A nanobody against a PilZ domain protein: swaps at the interface and their predicted effects

The target was a PilZ domain-containing protein from an unclassified Janthinobacterium; PilZ domains are best known as bacterial sensors of the signalling molecule cyclic di-GMP. The binder was a nanobody, a single antibody domain that reaches its target mainly through three loops, CDR1, CDR2 and CDR3. Structures and outcomes here were all computed, not measured, so whether any of these designs really binds is unknown. Residues are numbered sequentially along each chain, not by an antibody scheme.

Target sequence: MQSQFYCTSIQDYGNQRLAIVRGAVSAGAVFPGMTLCMGLGDQVDVTFPISAVLDAGELLLDCDDQEGVDMLLAFAVAHEYLAIQA

Starting nanobody sequence: QVQLVESGGGLVQTGDSLRLSCAASGRTFSSYSMGWFRQAPGKERELVAAISKRGGIKYYADFAKGRFTISRDNAKNMLYLRMSSLKPEDTAVYYCAAASRFLLLKNPGDVDYWGQGTQVTVSS

Computed backbone of the complex, before any changes:
């Protein structure tokens, strides 16, 4: 199943591991355990696991540690559609 | 100091599956991001897949997507690559790699530690 999420912003959750991706599901459905696909510049596509879908439809991503959070914030592009995979 | 030893390679037929393992010894396996590289004769060593220190963040090369799965078990100091739907083009020596940062795995020259490699040969 291919799901899509329109990202409006990304925020460091503040615990050296999690990040919040704000926006809305634009296609399909999204559940914890799926992955968000994201480019990190240099044409590298990486996946981040979704830990939770919050009440406002935001995604909580597990970025491993502060390095993962910083990597996400440095390369993430707001106002774009992002693919979500099972 | 980290020592990496690959296993699980062999001769298989097109369409078969294999699981490669990489046993790490030495200090603090969980402090390294890990990757699998491969090198076919006459070609440069190329990244196949990468996995972050806790296993959440993953990368796959285009040729591996949908067919290969990288995983790690930090309690056992093991890195794995499950390869399915193997093709003759997958024939190569496969190397386990460790780097202090995930993005360093993009370039073989930035890898901190290498294994000795395990041969995978896929016949038609």
């Amino acid at each position: 199943m291919q799901s899509q999420f329109y990202c409006t912003s990304i925020q460091d959750y503040g615990n050296q591991r999690l990040a919040i991706v704000r926006g809305a599901v634009s296609a399909g459905a999204v559940f914890p355990g799926m992955t968000l696909c994201m480019g990190l510049g240099d044409q590298v596509d990486v996946t981040f696991p979704i830990s939770a879908v919050l009440d406002a439809g935001e995604l909580l991503l597990d970025c491993d540690d502060q390095e993962g959070v910083d990597m996400l914030l440095a390369f993430a592009v707001a106002h774009e559609y992002l693919a979500i995979q099972a | 100091q980290v020592q990496l030893v690959e296993s699980g390679g062999g001769l298989v037929q097109t369409g078969d599956s294999l699981r490669l393992s990489c046993a790490a010894s030495g200090r603090t396996f969980s402090s390294y991001s890990m990757g699998w590289f491969r090198q076919a004769p006459g070609k440069e060593r190329e990244l196949v897949a990468a996995i972050s220190k806790r296993g959440g963040i993953k990368y796959y090369a285009d040729f591996a997507k949908g067919r290969f799965t990288i995983s790690r078990d930090n309690a056992k100091n093991m890195l794995y690559l499950r390869m399915s739907s193997l093709k003759p083009e997958d024939t190569a020596v496969y190397y386990c790699a460790a780097a202090s940062r995930f993005l360093l795995l993009k370039n073989p020259g930035d890898v901190d530690y290498w294994g000795q490699g395990t041969q995978v040969t896929v016949s038609s």

The site on the target mixed two kinds of surface. One was greasy, with Val44, Val46 and Phe48 on strands and Met71 on a helix. The other was acidic, with Asp42, Asp45, Asp64 and Glu67, and with Arg17 as a positive charge nearby. In the starting design, CDR2 lay across both kinds, CDR3 covered Met71, Glu67 and Asp42, and the framework residue Lys65 formed a salt bridge with Asp45. Each variant below was built on the best design so far, called the template.

The first variant made two swaps in CDR3, Ser100 to Thr and Phe102 to Leu. Predicted affinity was essentially unchanged, and the template stayed as it was. Ser100 had only grazed the target's Glu67, and Thr100 made no steady contact. Phe102 had rested on Val46 and Met71; Leu102 kept Met71 and the backbone hydrogen bond to Glu67 but let go of Val46. The binder's Tyr59 now touched Val46 instead, which may be why little changed overall.

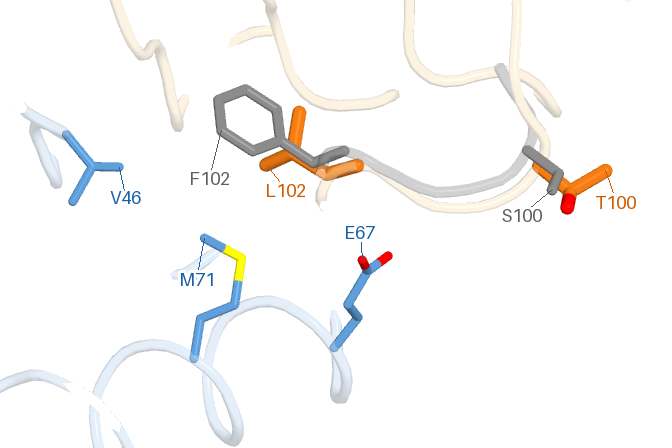
Close-up of Phe102 to Leu and Ser100 to Thr, with the old side chains in gray, the new ones in orange and the target's Val46, Glu67 and Met71 in blue. Only one of the repeated predictions is pictured each time, with dashes for its possible hydrogen bonds; the text goes by what most predictions agree on, which may be fewer bonds.

Next came three swaps in CDR2: Ser52 to Val, Gly55 to Pro and Gly56 to Ala. Predicted affinity fell sharply, and the template was kept. In the template, all three residues met the target's Asp64, Ser52 through its side chain and the two glycines through backbone hydrogen bonds. The model gave no reliable placement for the variant, so its new contacts cannot be read. One likely factor is that Val52 cannot hydrogen-bond to Asp64 through its side chain as Ser52 did.

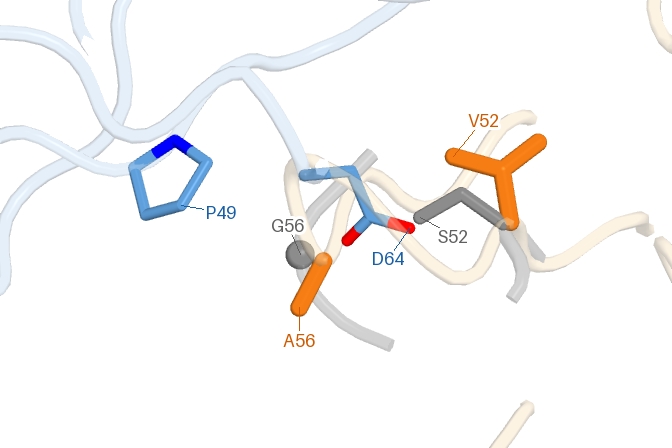
Close-up of Gly56 to Ala and Ser52 to Val, laid onto the earlier design's pose, with the target's Pro49 and Asp64.

The following variant paired Tyr59 to Pro in CDR2 with Arg101 to Lys in CDR3. It was expected to reduce affinity, so neither swap was carried forward. Lys101 still lay against the target's Glu67, as Arg101 had. Pro59 moved from Val44 to Leu40 and Val46, while the neighbouring Lys58 lost its backbone hydrogen bonds with Thr47. Two new backbone pairings, from Tyr60 to Asp45 and from Asp62 to Gln43, did not make up for this in the prediction. The loss of an aromatic ring at a greasy patch probably contributed.

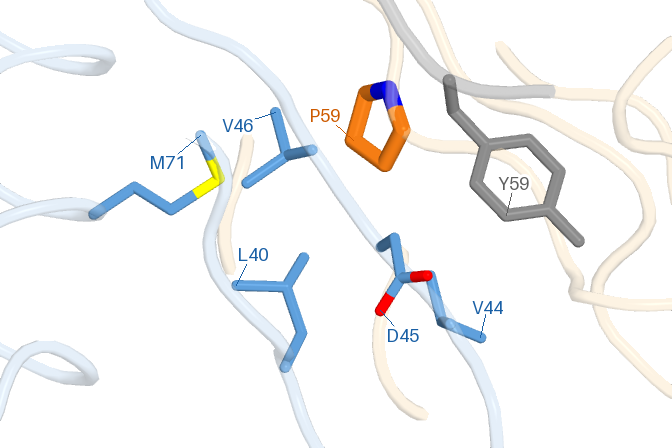
Close-up of Tyr59 to Pro, with the target's Leu40, Val44, Asp45, Val46 and Met71.

Another variant combined Gly56 to Thr in CDR2 with Phe102 to Gln in CDR3. Predicted affinity rose, and both swaps entered the template. Gly56 had offered only a backbone hydrogen bond to Asp64. Thr56 kept it, added side-chain hydrogen bonds to the same residue, and rested on Pro49 and Asp62. Gln102 gave up Val46 and Met71 for hydrogen bonds to Asp64 and Asp65. Polar side chains plausibly suit this acidic stretch, though the two swaps were not separated.

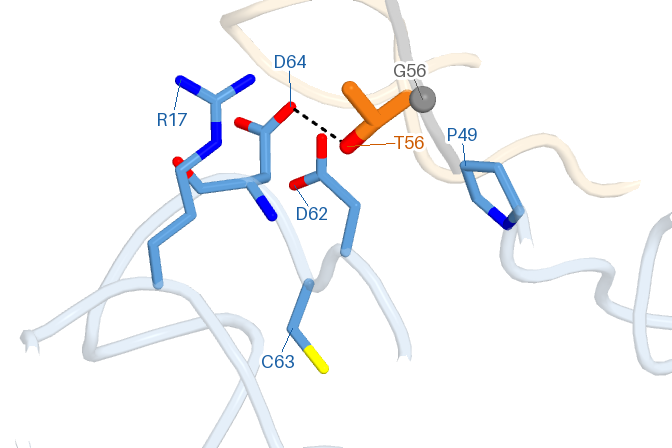
Close-up of Gly56 to Thr, with the target's Arg17, Pro49, Asp62, Cys63 and Asp64.

On that template, Thr56 was changed to Arg and Tyr59 to Glu, both in CDR2. Predicted affinity dropped by a large margin, and the template did not change. Arg56 formed a salt bridge with the target's Asp62, but it also sat near the like-charged Arg17. Glu59 stayed against Val44 and Val46 but lost Met71. A charged side chain among greasy neighbours is a reasonable suspect, and the new salt bridge evidently did not compensate in the prediction.

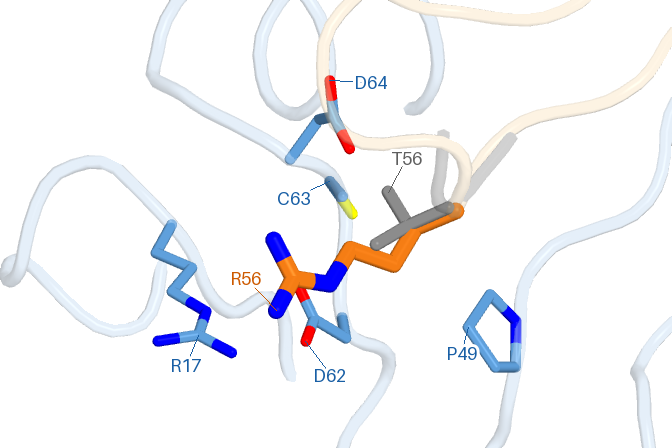
Close-up of Thr56 to Arg, with the target's Arg17, Pro49, Asp62, Cys63 and Asp64.

The next pair was Ser33 to Tyr in CDR1 and Ile57 to Val in CDR2. This variant was expected to enhance affinity, and it became the new template. Ser33 had made no steady contact, whereas Tyr33 hydrogen-bonded to Asp65 and Glu67 and lay against Glu67. Val57 kept Phe48 and Cys63 but lost the touches on Asp64 and Met71 that Ile57 had made. Lys53 also lost its salt bridge with Glu67. The likeliest source of the gain is Tyr33, which is large enough to reach the target and has a hydroxyl group to offer it.

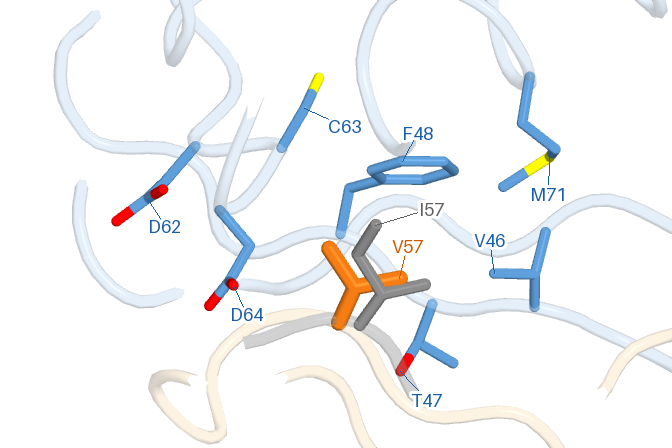
Close-up of Ile57 to Val, with the target's Val46, Thr47, Phe48, Asp62, Cys63, Asp64 and Met71.

Three swaps followed, one in each loop: Tyr33 to Thr, Thr56 to Gly and Gln102 to Phe. Predicted affinity decreased, and the template was retained. Thr33 no longer reached Asp65 or Glu67. Gly56 lost the hydrogen bonds to Asp64 and the packing against Pro49 and Asp62, keeping only glancing contact. Phe102 did regain Val46 and Met71, as in the starting design. Short side chains at 33 and 56 probably left too little to hold the acidic stretch.

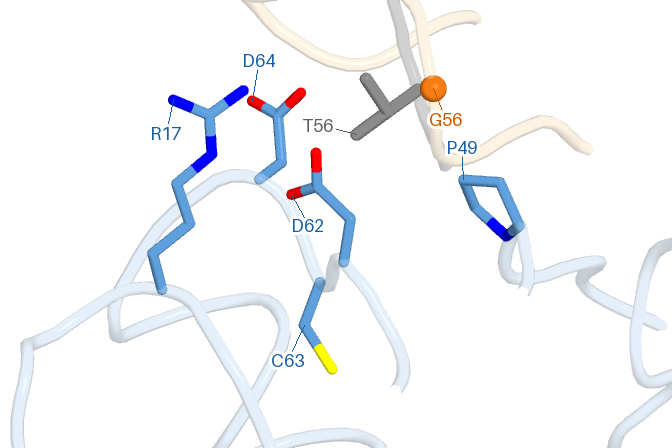
Close-up of Thr56 to Gly, with the target's Arg17, Pro49, Asp62, Cys63 and Asp64.

Tyr33 to Ser, Arg54 to Thr and Thr56 to Leu were then tried together. Predicted affinity fell steeply, and none of the three was kept. The template's Tyr33 had bonded to Asp65 and Glu67, Arg54 had hydrogen-bonded to Asp64 through both backbone and side chain, and Thr56 had bonded to Asp64 as well. The modelled position of the variant was too uncertain to show what replaced these contacts. Removing the positive charge of Arg54 beside Asp64 may have been part of the cost.

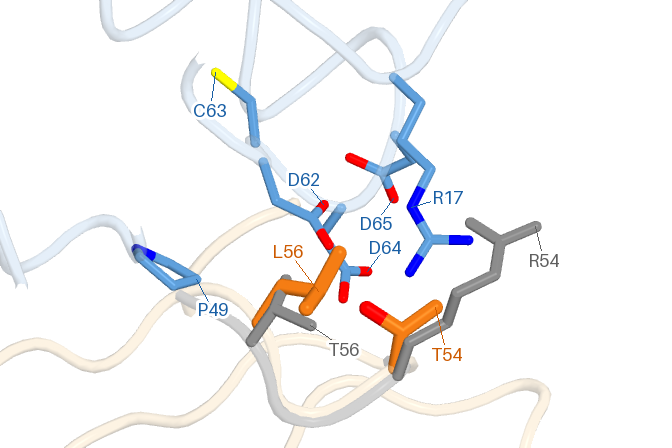
Close-up of Thr56 to Leu and Arg54 to Thr, laid onto the earlier design's pose, with the target's Arg17, Pro49, Asp62, Cys63, Asp64 and Asp65.

Two CDR2 swaps came next, Ser52 to Thr and Tyr59 to Arg. The variant was expected to reduce affinity, and the template stood. Thr52 kept the hydrogen bond and the contact with Asp64 that Ser52 had made. Arg59 held on to Val46 and gained Val44 but lost Leu40 and Met71, and the backbone pairings of Tyr60 with Asp45 and Asp62 with Gln43 disappeared. As with Glu59, a charge probably sits poorly on this greasy patch.

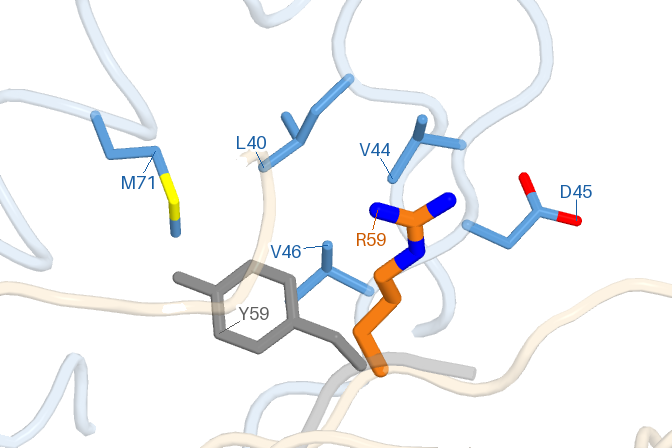
Close-up of Tyr59 to Arg, with the target's Leu40, Val44, Asp45, Val46 and Met71.

A further variant changed Arg54 to Lys and Gly55 to Thr, side by side in CDR2. Predicted affinity decreased, and the template was left alone. Lys54 kept its hydrogen bonds to Asp64 and its place near the like-charged Arg17, but no longer lay against Arg17. Thr55 kept the backbone hydrogen bond to Asp64. Contacts this similar do not fully explain the fall; the extra bulk at position 55 is one possibility.

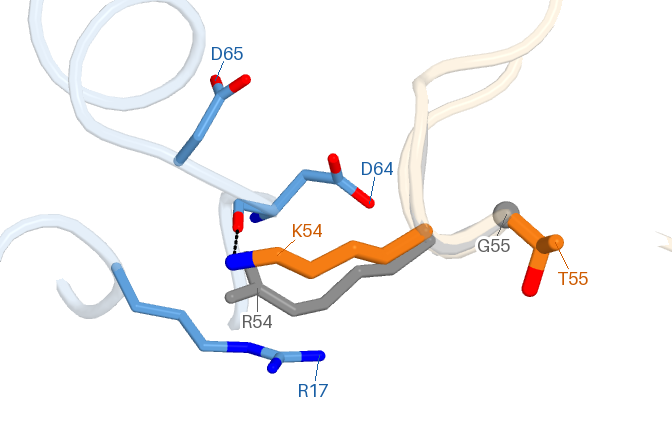
Close-up of Arg54 to Lys and Gly55 to Thr, with the target's Arg17, Asp64 and Asp65.

Ser52 to Tyr and Thr56 to Gln were combined next, again in CDR2. A large drop in predicted affinity followed, and the template remained. Ser52 and Thr56 had both hydrogen-bonded to Asp64, with Thr56 also resting on Pro49 and Asp62. No trustworthy arrangement came out of the model for the pair. Both new side chains are bigger than the old ones, and Tyr52 in particular may be too large for its place beside Asp64.

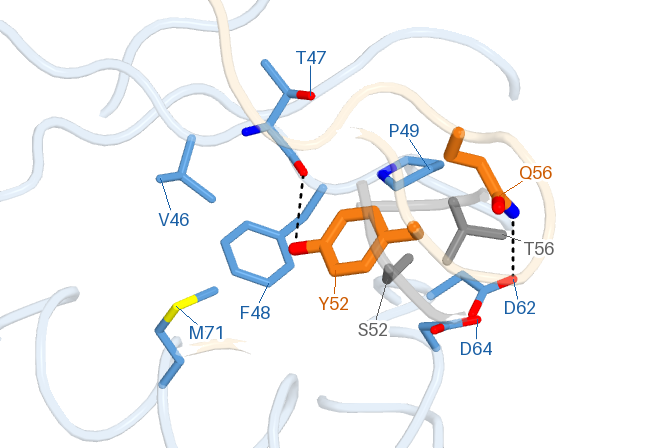
Close-up of Thr56 to Gln and Ser52 to Tyr, with the target's Val46, Thr47, Phe48, Pro49, Asp62, Asp64 and Met71.

The same loop then received Ser52 to Leu and Arg54 to Pro. Predicted affinity was far lower, and the template carried on unchanged. Both original residues had used their side chains to hydrogen-bond at Asp64. Leu and Pro have no polar side-chain group with which to do so, which may account for much of the loss, although the variant's own contacts could not be modelled with confidence.

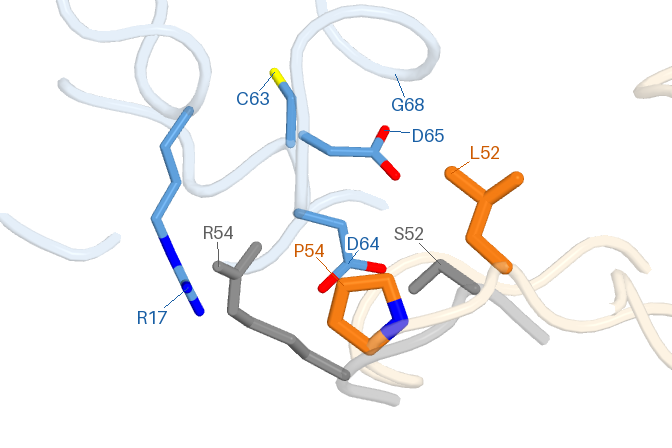
Close-up of Arg54 to Pro and Ser52 to Leu, with the target's Arg17, Cys63, Asp64, Asp65 and Gly68.

Gly55 to Phe and Thr56 to Asn made up the next variant. Predicted affinity fell heavily, and the template was unaltered. Asn56 did well on contacts, keeping Pro49, Asp62 and its hydrogen bonds to Asp64. Phe55, however, lost the backbone hydrogen bond to Asp64 that Gly55 had made and only brushed that residue. The bulk of Phe55 is therefore the likelier problem, though the swaps were not tested apart.

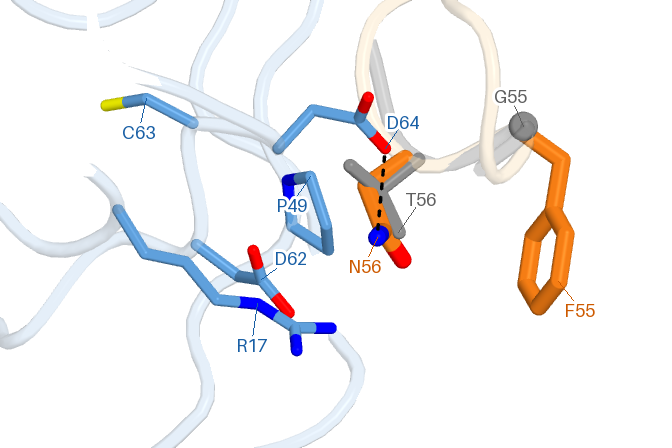
Close-up of Thr56 to Asn and Gly55 to Phe, with the target's Arg17, Pro49, Asp62, Cys63 and Asp64.

Three swaps were made together in the following variant: Lys58 to Leu and Tyr59 to Phe in CDR2, and Leu104 to Pro in CDR3. Predicted affinity increased, and all three joined the template. Leu58 kept the backbone hydrogen bonds with Thr47, Phe59 kept Leu40, Val46 and Met71, and Pro104 lost the touch on Leu40 that Leu104 had made. The contacts alone do not explain the gain. Phe59, a ring without a hydroxyl group, may simply suit greasy surroundings better.

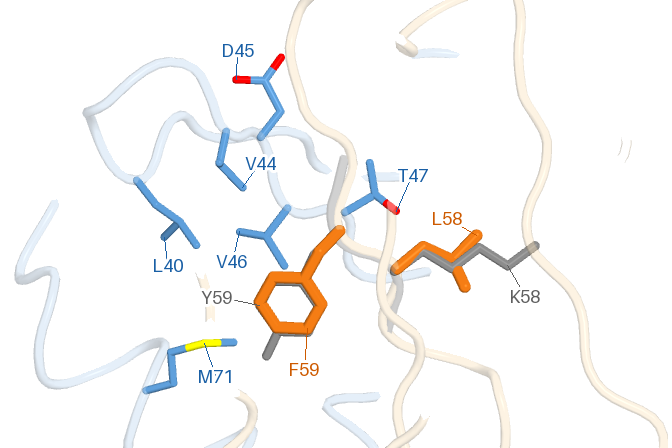
Close-up of Tyr59 to Phe and Lys58 to Leu, with the target's Leu40, Val44, Asp45, Val46, Thr47 and Met71.

Ser52 to Tyr returned in another variant, this time with Gln102 to Asn in CDR3. The predicted loss of affinity was large, and neither swap was adopted. Ser52 had been bonded to Asp64, while Gln102 by then had only slight contact with Glu67. The model could not place the variant reliably. Since Gln102 was contributing little visible contact, the size of Tyr52 is again the more likely cause.

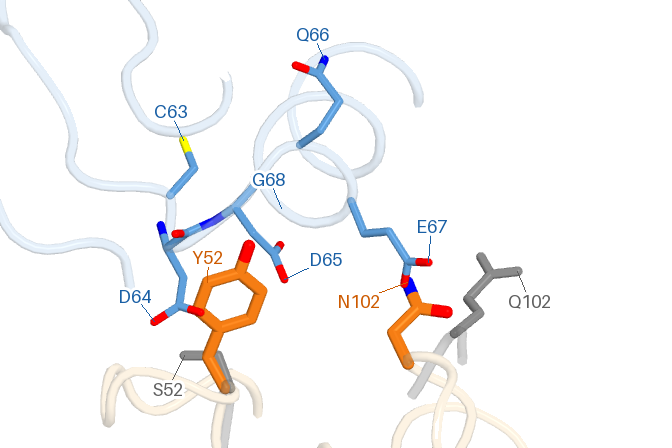
Close-up of Ser52 to Tyr and Gln102 to Asn, laid onto the earlier design's pose, with the target's Cys63, Asp64, Asp65, Gln66, Glu67 and Gly68.

Tyr33 to Thr was also tried again, now alongside Val57 to Pro. Predicted affinity collapsed, and the template held. Tyr33 had bonded to Asp65 and Glu67, and Val57 had rested on Phe48 and Cys63. With no dependable pose, the fate of these contacts is unknown. Thr33 is too short to replace Tyr33's reach, but the share of the loss due to Pro57 cannot be told.

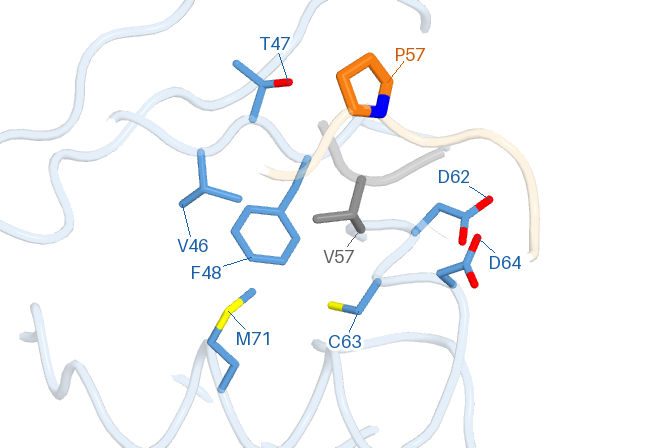
Close-up of Val57 to Pro, laid onto the earlier design's pose, with the target's Val46, Thr47, Phe48, Asp62, Cys63, Asp64 and Met71.

One more CDR2 pair was Gly55 to Phe with Thr56 to Ser. Predicted affinity went down, and the template was not replaced. Phe55 this time kept the backbone hydrogen bond to Asp64. Ser56 hydrogen-bonded to Arg17, Asp62 and Asp64 and still met Pro49, but no longer packed against Asp62. With so many contacts preserved, the fall is not well explained; bulk at position 55 remains a plausible contributor.

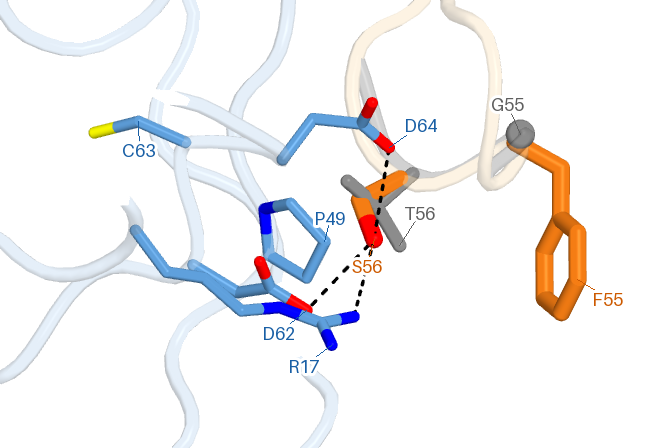
Close-up of Thr56 to Ser and Gly55 to Phe, with the target's Arg17, Pro49, Asp62, Cys63 and Asp64.

That left the variant with Leu58, Phe59 and Pro104 as the best design overall. Relative to the start it carried Ser33 to Tyr, Gly56 to Thr, Ile57 to Val, Lys58 to Leu, Tyr59 to Phe, Phe102 to Gln and Leu104 to Pro, and its predicted affinity was far higher.

Final nanobody sequence: QVQLVESGGGLVQTGDSLRLSCAASGRTFSSYYMGWFRQAPGKERELVAAISKRGTVLFYADFAKGRFTISRDNAKNMLYLRMSSLKPEDTAVYYCAAASRQLPLKNPGDVDYWGQGTQVTVSS

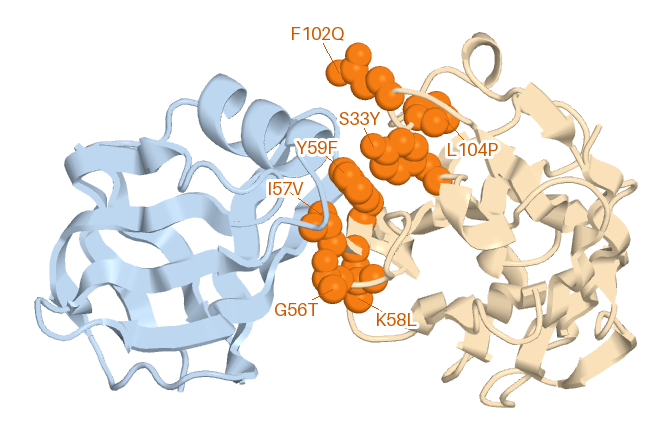
The whole final complex, with the target in pale blue, the binder in pale orange and the side chains that differ from the start as orange spheres.

What, then, does this target want from a binder? The predictions favor a CDR2 that follows Asp64 closely. Position 52 should be small and polar: Ser served throughout, Thr kept its contacts, and Val, Leu and Tyr appeared only in variants with large predicted losses. Arg is favored at 54, since every variant that replaced it fell. Gly is favored at 55, where Pro, Thr and Phe all came with losses. At 56, Thr looks best, small and able to hydrogen-bond, though every test there was mixed with other swaps.

The greasy patch of Leu40, Val46 and Met71 wants an aromatic side chain at 59. Pro, Glu and Arg there all accompanied predicted losses, so charge is best avoided. Position 57 appears to want a compact greasy side chain against Phe48 and Cys63, and Pro is a risk. Tyr at 33 is favored for reaching Asp65 and Glu67; variants that returned it to a short side chain did worse. Gln at 102 is a weaker recommendation, because its effect was never isolated, and the same is true of Leu58 and Pro104.

Finally, Lys65 and Lys106 formed salt bridges with Asp45 and Asp42 in both the first and final designs. They were never varied, but opposite charges make them sensible to keep. The acidic surface does not reward positive charge everywhere, however: Arg56 gained a salt bridge in a variant that was predicted to bind far less well.